Nanobody substitutions against a Shewanella RelE/ParE family toxin

A single arginine stands out at this site, the only basic side chain on a surface of acidic, polar and hydrophobic residues. The target is a RelE/ParE family toxin from a Shewanella type II toxin-antitoxin system, and the binder is a nanobody. All structures and binding changes here are computed, and none is measured at the bench.

Target sequence: MIDLNTVISDVAIWTLEDIESFYTPYIGADRAADLTESLLRDTVSAIEEDPERYRFSARLADKGVRLRERITPDGQFTAIYDFDGETIEVLLFMSTKQDIESLLHRYMIVK

Starting nanobody: QVQLVETGGGLVQPGGSLRLSCAASGFNFRFYPMGWARQVPGKGLEWVSYIDVSDRTYYQDSVKGRFTISRDNAKSTVYLQMNSLKPEDTAVYYCATLKIYSRTDITAESWGQGTQVTVSS

This is the structural model for those sequences.
Amino acid sequence: MIDLNTVISDVAIWTLEDIESFYTPYIGADRAADLTESLLRDTVSAIEEDPERYRFSARLADKGVRLRERITPDGQFTAIYDFDGETIEVLLFMSTKQDIESLLHRYMIVK
Amino acid sequence: QVQLVETGGGLVQPGGSLRLSCAASGFNFRFYPMGWARQVPGKGLEWVSYIDVSDRTYYQDSVKGRFTISRDNAKSTVYLQMNSLKPEDTAVYYCATLKIYSRTDITAESWGQGTQVTVSS
């Protein structure tokens, strides 16, 4: 592994906690925790393998924002991240069914 | 509230081994890089080793090959296995949660209280 750095933003952690909380009543706390642990671990590993493999989000590009998105192989989740040639910054996780604009608005208000 | 509690320190002869444990509570341990730093007598605090969320590890050159960091997310615990200990490894060892910005730009967000390791005849 060559000189790559990975930062997990506070918002990314908060969105993982939201996903876990959402699933807990349906699959139980243990399985929800396994879900979010695997989501984070698999996402970081996949992006680190090739940070430039994943496309820029077209929806965010319409708003002047150039951030990359990775959809999990099962199609259930999306990670939004940035890569500047040296550092990967994982910015947020969302269910593919969630509205990305609403999530960004909610967490920006909290901040 | 975030708590990090180190155990496993003690007195050991040169060439000996110790395993440090850091029990974590009060936060989602699985989501954070974790690391060990040490305060060597007469020197500043220095990073020893860290492990990220995808199990990528880093070791200071002076301990590479002798120390092994690992984590057990089910137990919310990070470990430092220290083999072939030398007198210069004598220090207070601290567990920390980390924010990693680069290989050389690492900050601790929370610290444990430390555990003394003494390597002496």

Numbering runs sequentially along each chain, not by an antibody scheme. At the start, the nanobody's CDR1 and CDR2 lie against target helices, where the arginine, R41, sits, while CDR3 reaches the target's N-terminal segment. Every substitution is in the nanobody, and each trial is compared with the parent sequence, the best design up to that point.

Trial 1 makes F31M in CDR1 and D55W in CDR2, and predicted affinity falls. F31 packs against target I13, L16, T36 and L40, and methionine keeps all of these but L40. W55 lies against target R41, where the aspartate has no steady contact. The flexible methionine may cover the hydrophobic patch less fully than a ring, though either substitution could be responsible.

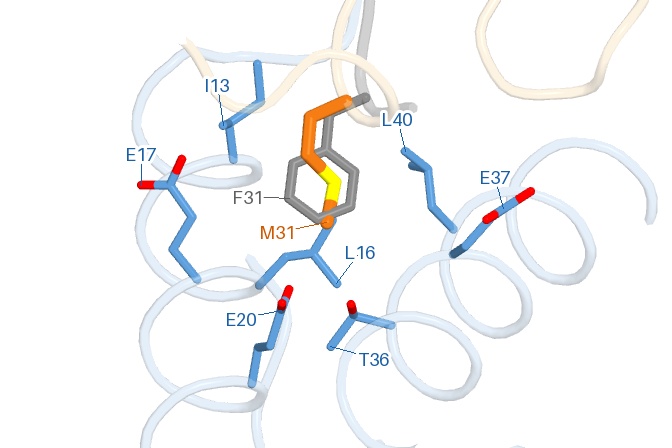
F31M near target I13, L16, T36 and L40, with the old side chain gray, the new one orange and target residues blue. In every panel, a dashed line is a polar contact in that particular model; only those that persist from model to model count as bonds in the text.

Trial 2 pairs S54I with R56N, both in CDR2, and gives a better predicted binder. The serine only grazes the target helix, whereas isoleucine packs against target R41 and V44. N56 gives up the arginine's salt bridge to target E48 and hardly reaches it. The added nonpolar contact plausibly outweighs the lost charge pair. Both substitutions enter the parent sequence.

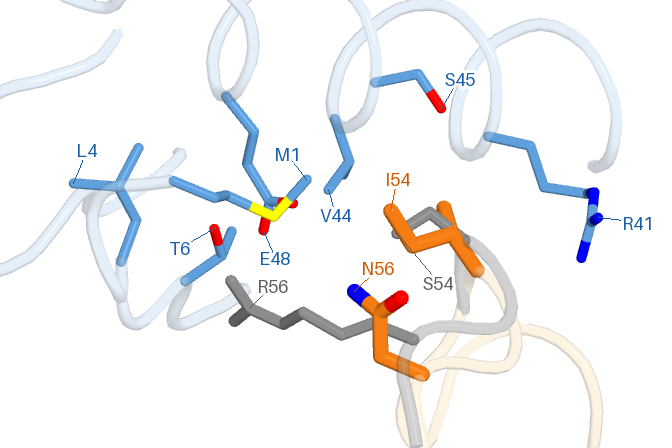
S54I and R56N beside target R41, V44, S45 and E48.

In trial 3, N28S and P33A in CDR1 are expected to enhance affinity. Serine keeps the asparagine's hydrogen bond to target E17 but not its packing there, and nanobody position 33 has no steady contact either way. Nanobody V53 gains packing on target I8, while R30 loses hydrogen bonds to target T36 and the backbone of target A33. These contacts do not clearly explain the gain. Both substitutions are carried forward.

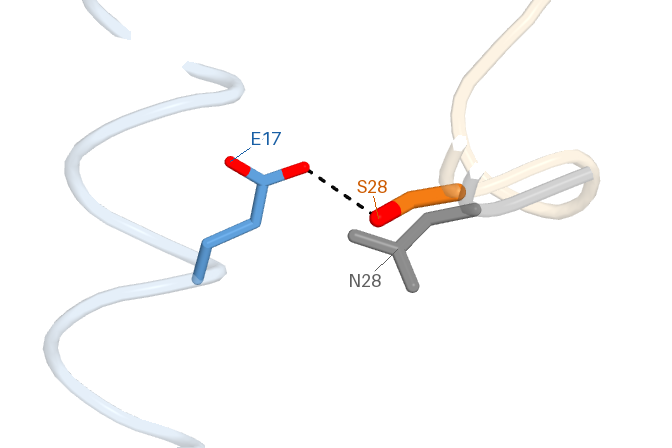
N28S next to target E17.

Trial 4 tests F31W and D55S, and computed binding goes down sharply. Tryptophan reaches target E17 but loses L40, and serine removes a salt bridge that D55 now makes with target R41. The pose shifts, and nanobody S28 loses its hydrogen bond to target E17. The larger ring may fit poorly, although the missing salt bridge could matter as much.

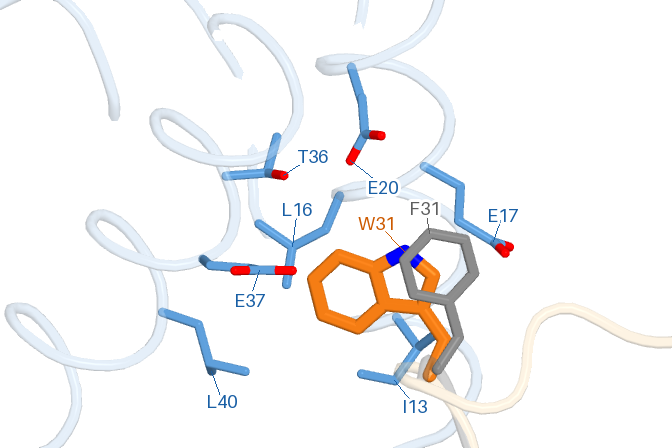
F31W among target I13, L16, E17 and L40, with the old binder laid onto the new pose.

Y32V and I54D, in trial 5, bring a large predicted loss. The variant cannot be placed on the target with confidence, so only the old contacts are informative: Y32 rests on target I13, and I54 on target R41 and V44. Shrinking the first and putting a charge near the valine and acidic E48 of the target could each be costly.

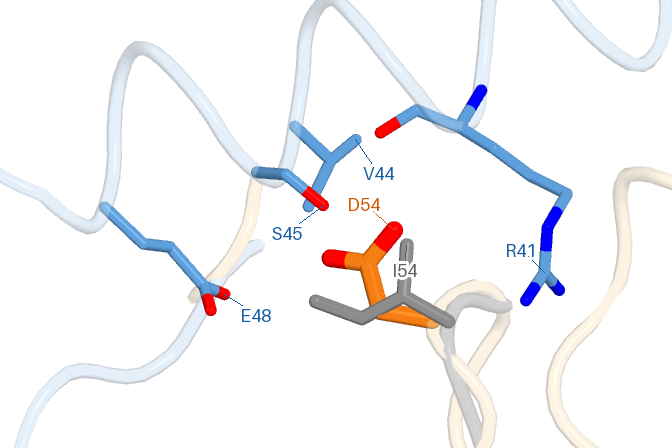
I54D near target R41, V44 and E48, with the variant laid onto the earlier design's pose.

Trial 6 introduces S28T and, in CDR3, I100V, and predicted affinity rises. Threonine preserves the hydrogen bond to target E17, and valine, like isoleucine, only brushes target N5, T6 and V7. Elsewhere, nanobody F31 adds packing on target E17, and N56 forms a hydrogen bond with target E48. The benefit may come from a subtle resettling of the loops. The parent sequence takes both substitutions.

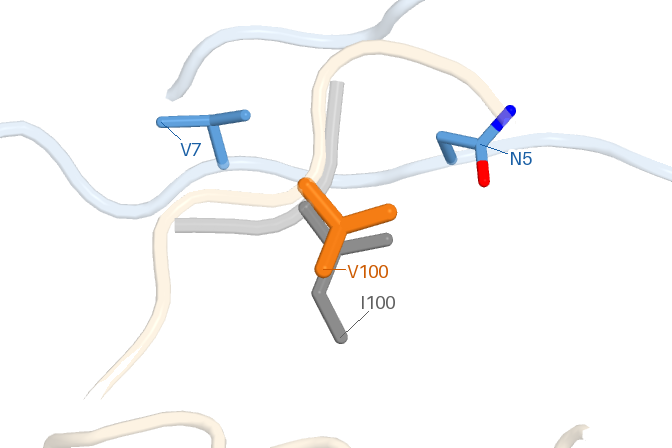
I100V beside target N5 and V7.

Trial 7, with R30T and I54G, yields a much poorer predicted binder. R30 forms a salt bridge with target E20 and packs on target A33 and E37; the short threonine keeps only E37. Glycine gives up the isoleucine's packing on target R41 and V44. Nanobody T28 and F31 lose contacts too, suggesting that the trimmed side chains help seat their neighbours.

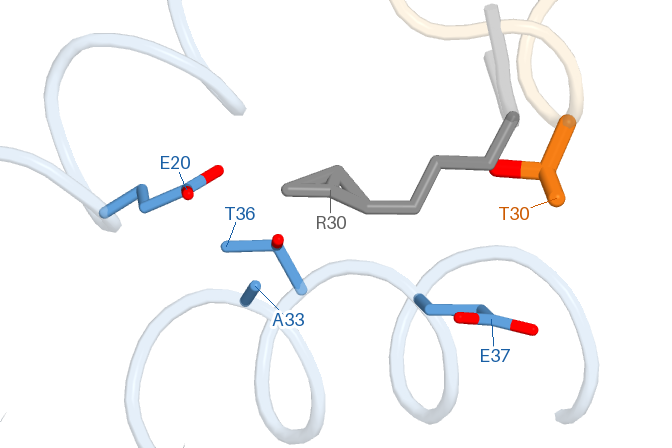
R30T near target E20, A33 and E37.

Trial 8 combines F31M with V53E in CDR2, and predicted affinity falls steeply. No reliable pose emerges. In the parent sequence, V53 packs on target I8 and L40, and its backbone hydrogen-bonds to target R41. A carboxylate probably suits that nonpolar spot badly, and the F31 ring is removed from the same L40.

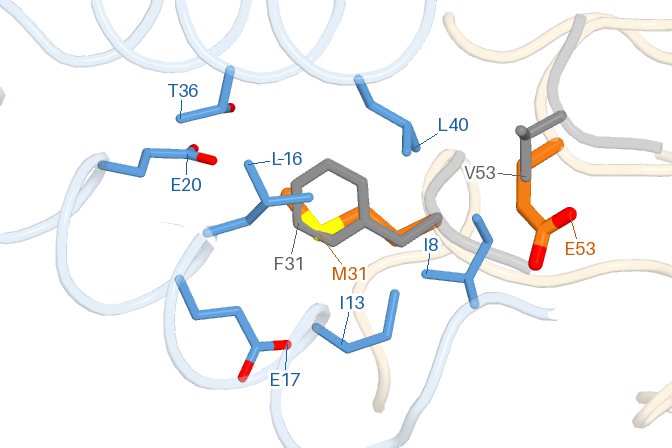
F31M and V53E with target I8, I13, L16 and L40.

F31V and D55F, the substitutions of trial 9, are expected to reduce affinity greatly. The modelled placement is again uncertain. Valine is likely too short to span the patch from target I13 to L40 as F31 does, and phenylalanine cannot replace the charge that D55 offers target R41.

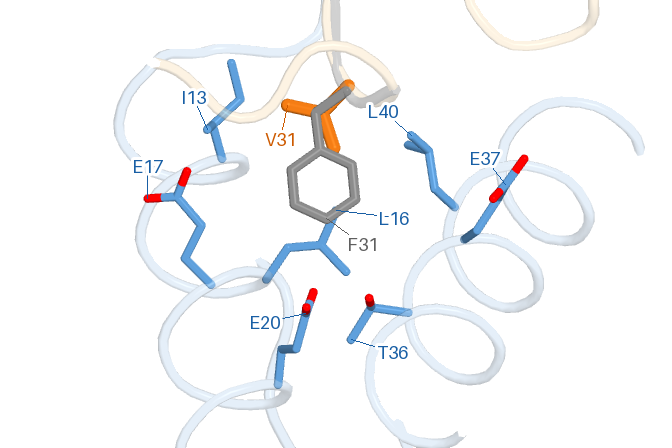
F31V facing target I13, L16, T36 and L40.

Trial 10 makes R30K and F31T, and computed binding drops far below that of the parent sequence. There is no trustworthy pose to inspect. Lysine retains a positive charge for target E20, but threonine puts a small polar group where the ring covers target I13, L16 and L40. That makes F31T the more obvious suspect, without clearing R30K.

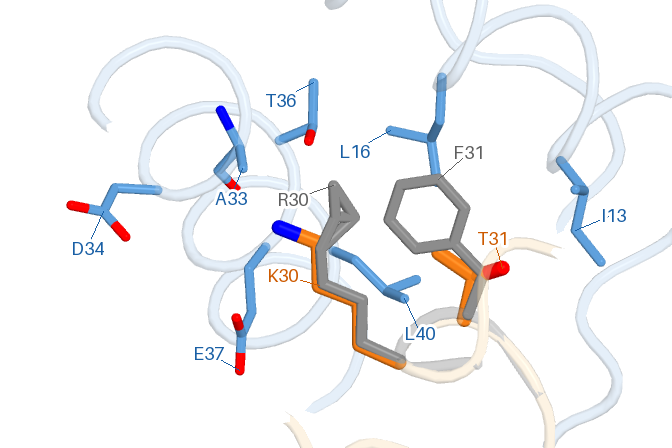
F31T and R30K near target I13, L16, E37 and L40, with the variant laid onto the earlier design's pose.

In trial 11, R30I joins E109N in CDR3, and the result is a large predicted loss. Asparagine would remove the like-charge pairing of nanobody E109 with target D10, while isoleucine cannot make the arginine's salt bridge to target E20. With the binding mode unresolved, it is only an inference that the lost bridge outweighs any relief.

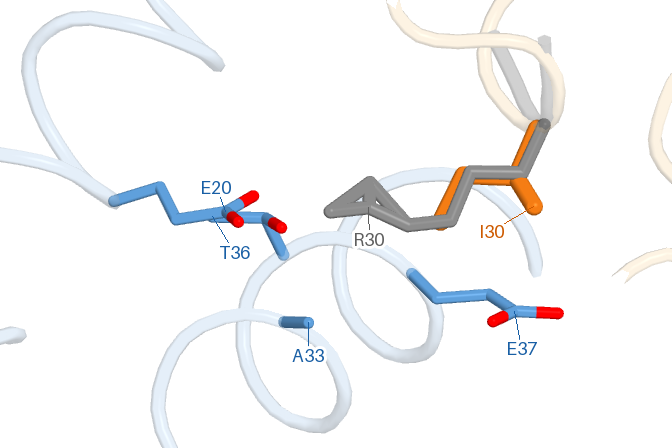
R30I near target E20, A33 and E37, with the variant laid onto the earlier design's pose.

Trial 12 brings I54K and, in CDR3, L98I, and predicted affinity falls. Lysine keeps the packing on target R41 and V44, adds S45, and forms a salt bridge with target E48, while nanobody N56 loses its hydrogen bond to that glutamate. Nanobody position 98 has no steady contact before or after. The new charge pair may simply displace an existing interaction, at the price of a charge close to R41.

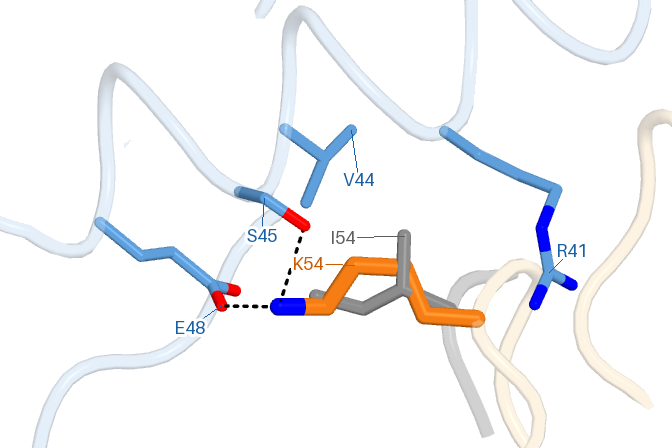
I54K with target R41, V44, S45 and E48.

With Y32T and D55P in trial 13, computed binding goes down a long way. Neither new residue holds a steady contact, so the tyrosine's packing on target I13 and the aspartate's salt bridge to target R41 both vanish. The pose moves, and nanobody T28 parts from target E17. Proline may also strain the CDR2 backbone.

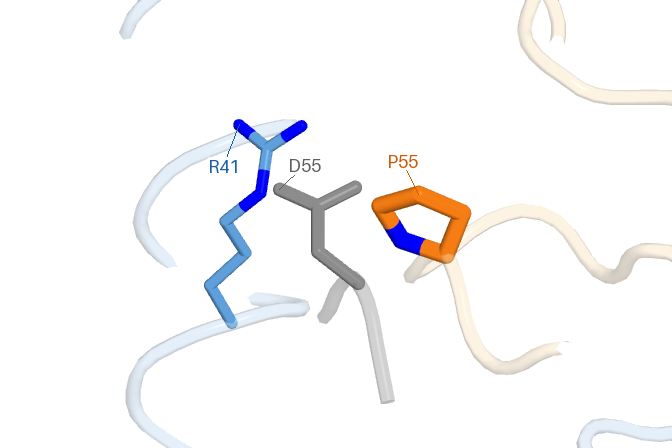
D55P next to target R41.

Trial 14 tests Y50G and I54V in CDR2 and produces a far poorer predicted binder. Valine still packs on target R41 and V44, and Y50 only skims target N5 to begin with, so the direct contacts explain little. CDR3 contacts rearrange, with nanobody Y101 trading target V7 for T6. The tyrosine at 50 may support the loops from within the nanobody.

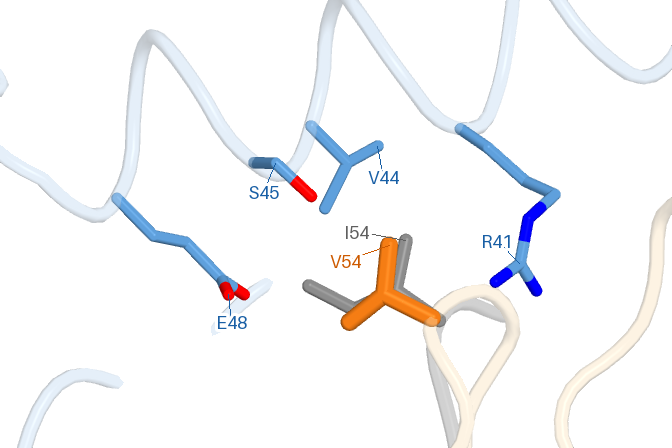
I54V beside target R41 and V44.

V53P and the CDR3 substitution S102Q, in trial 15, are expected to reduce affinity markedly. Proline makes only glancing contact with target I8, L40 and R41, losing the valine's packing and backbone hydrogen bond. Position 102 stays marginal with either side chain. The pose shifts and nanobody K99 loses its hydrogen bond to the backbone of target I8, consistent with a reshaped CDR2 unseating the wider interface.

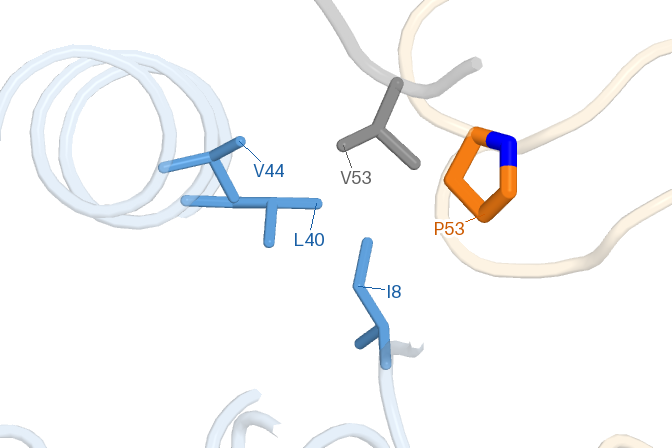
V53P near target I8, L40 and V44.

Trial 16 pairs D55F with Y101P in CDR3, for a large predicted loss. Phenylalanine packs on target R41 in place of the salt bridge. Y101 lies on target V7 and T87 and makes a backbone hydrogen bond to T87, all of which disappears with proline. Lacking both the aromatic ring and a backbone NH, proline is probably a poor partner for these strands.

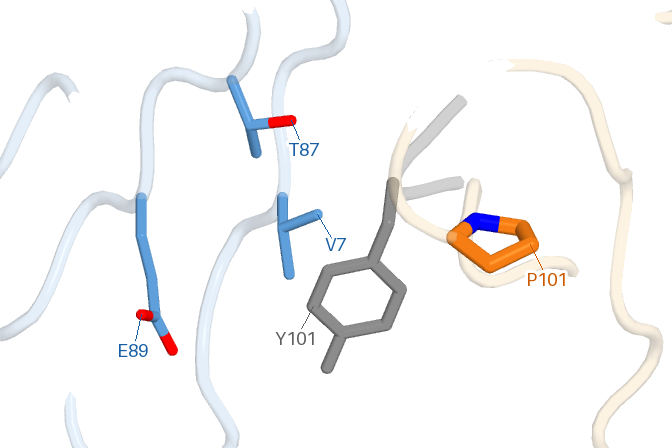
Y101P with target V7, T87 and E89.

Trial 17 makes R30K and I54Q, and predicted affinity falls substantially. Lysine keeps the salt bridge to target E20 and the packing on E37, and trades packing on target A33 for hydrogen bonds to its backbone and to T36. Glutamine retains target V44 but loses R41, and nanobody N56 lets go of target E48. The weaker CDR2 contact is a plausible cause, though the contacts do not account well for so large a drop.

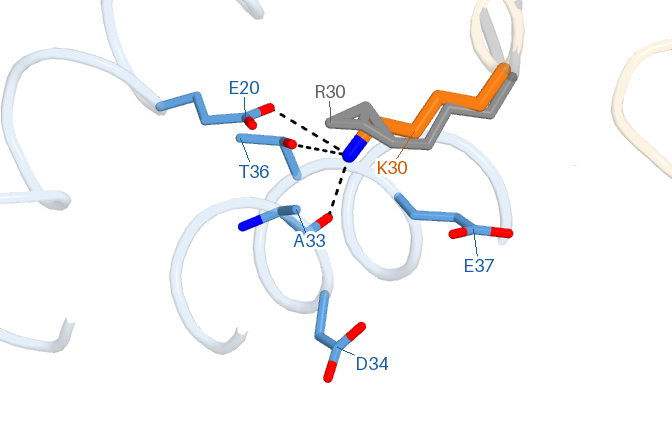
R30K near target E20, A33, T36 and E37.

The best design overall is the one from trial 6, carrying N28T, P33A, S54I, R56N and I100V relative to the start. It is a far better predicted binder than the starting nanobody, and its modelled interface is confident.

Final nanobody: QVQLVETGGGLVQPGGSLRLSCAASGFTFRFYAMGWARQVPGKGLEWVSYIDVIDNTYYQDSVKGRFTISRDNAKSTVYLQMNSLKPEDTAVYYCATLKVYSRTDITAESWGQGTQVTVSS

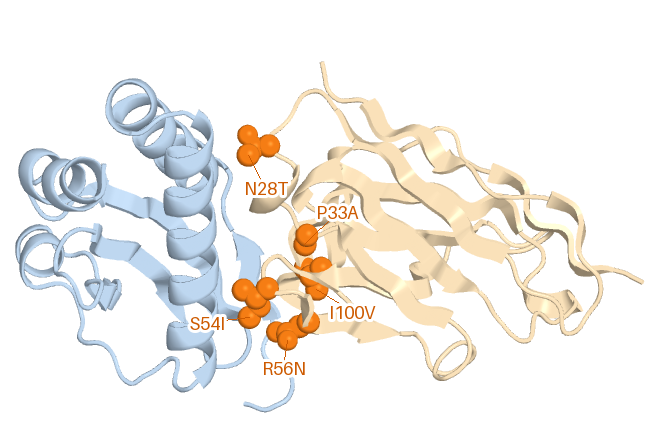
The final complex, with the target pale blue, the binder pale orange and the side chains that differ from the start as orange spheres.

Because substitutions come in pairs, the preferences at single positions remain inferences. The predictions favor a nonpolar core on the nanobody: phenylalanine at 31 across target I13, L16 and L40, tyrosine at 32 on target I13, valine at 53 on target I8 and L40, and isoleucine at 54 on target R41 and V44. Around it they favor matched polar partners, with nanobody R30 for target E20, D55 for target R41, a small hydroxyl side chain at 28 for target E17, and N56 for target E48. In CDR3, Y101 lies on the target strands, while K99 and R103, never varied, pair with target D10 and D3.

The predictions disfavor variants that resize the ring at 31, shorten R30 or Y32, remove Y50, put charged or polar side chains at 53 or 54, or place proline at 53, 55 or 101. An extra salt bridge is no guarantee of better predicted binding on this acidic surface, where the favored design combines close hydrophobic packing with charges at its rim.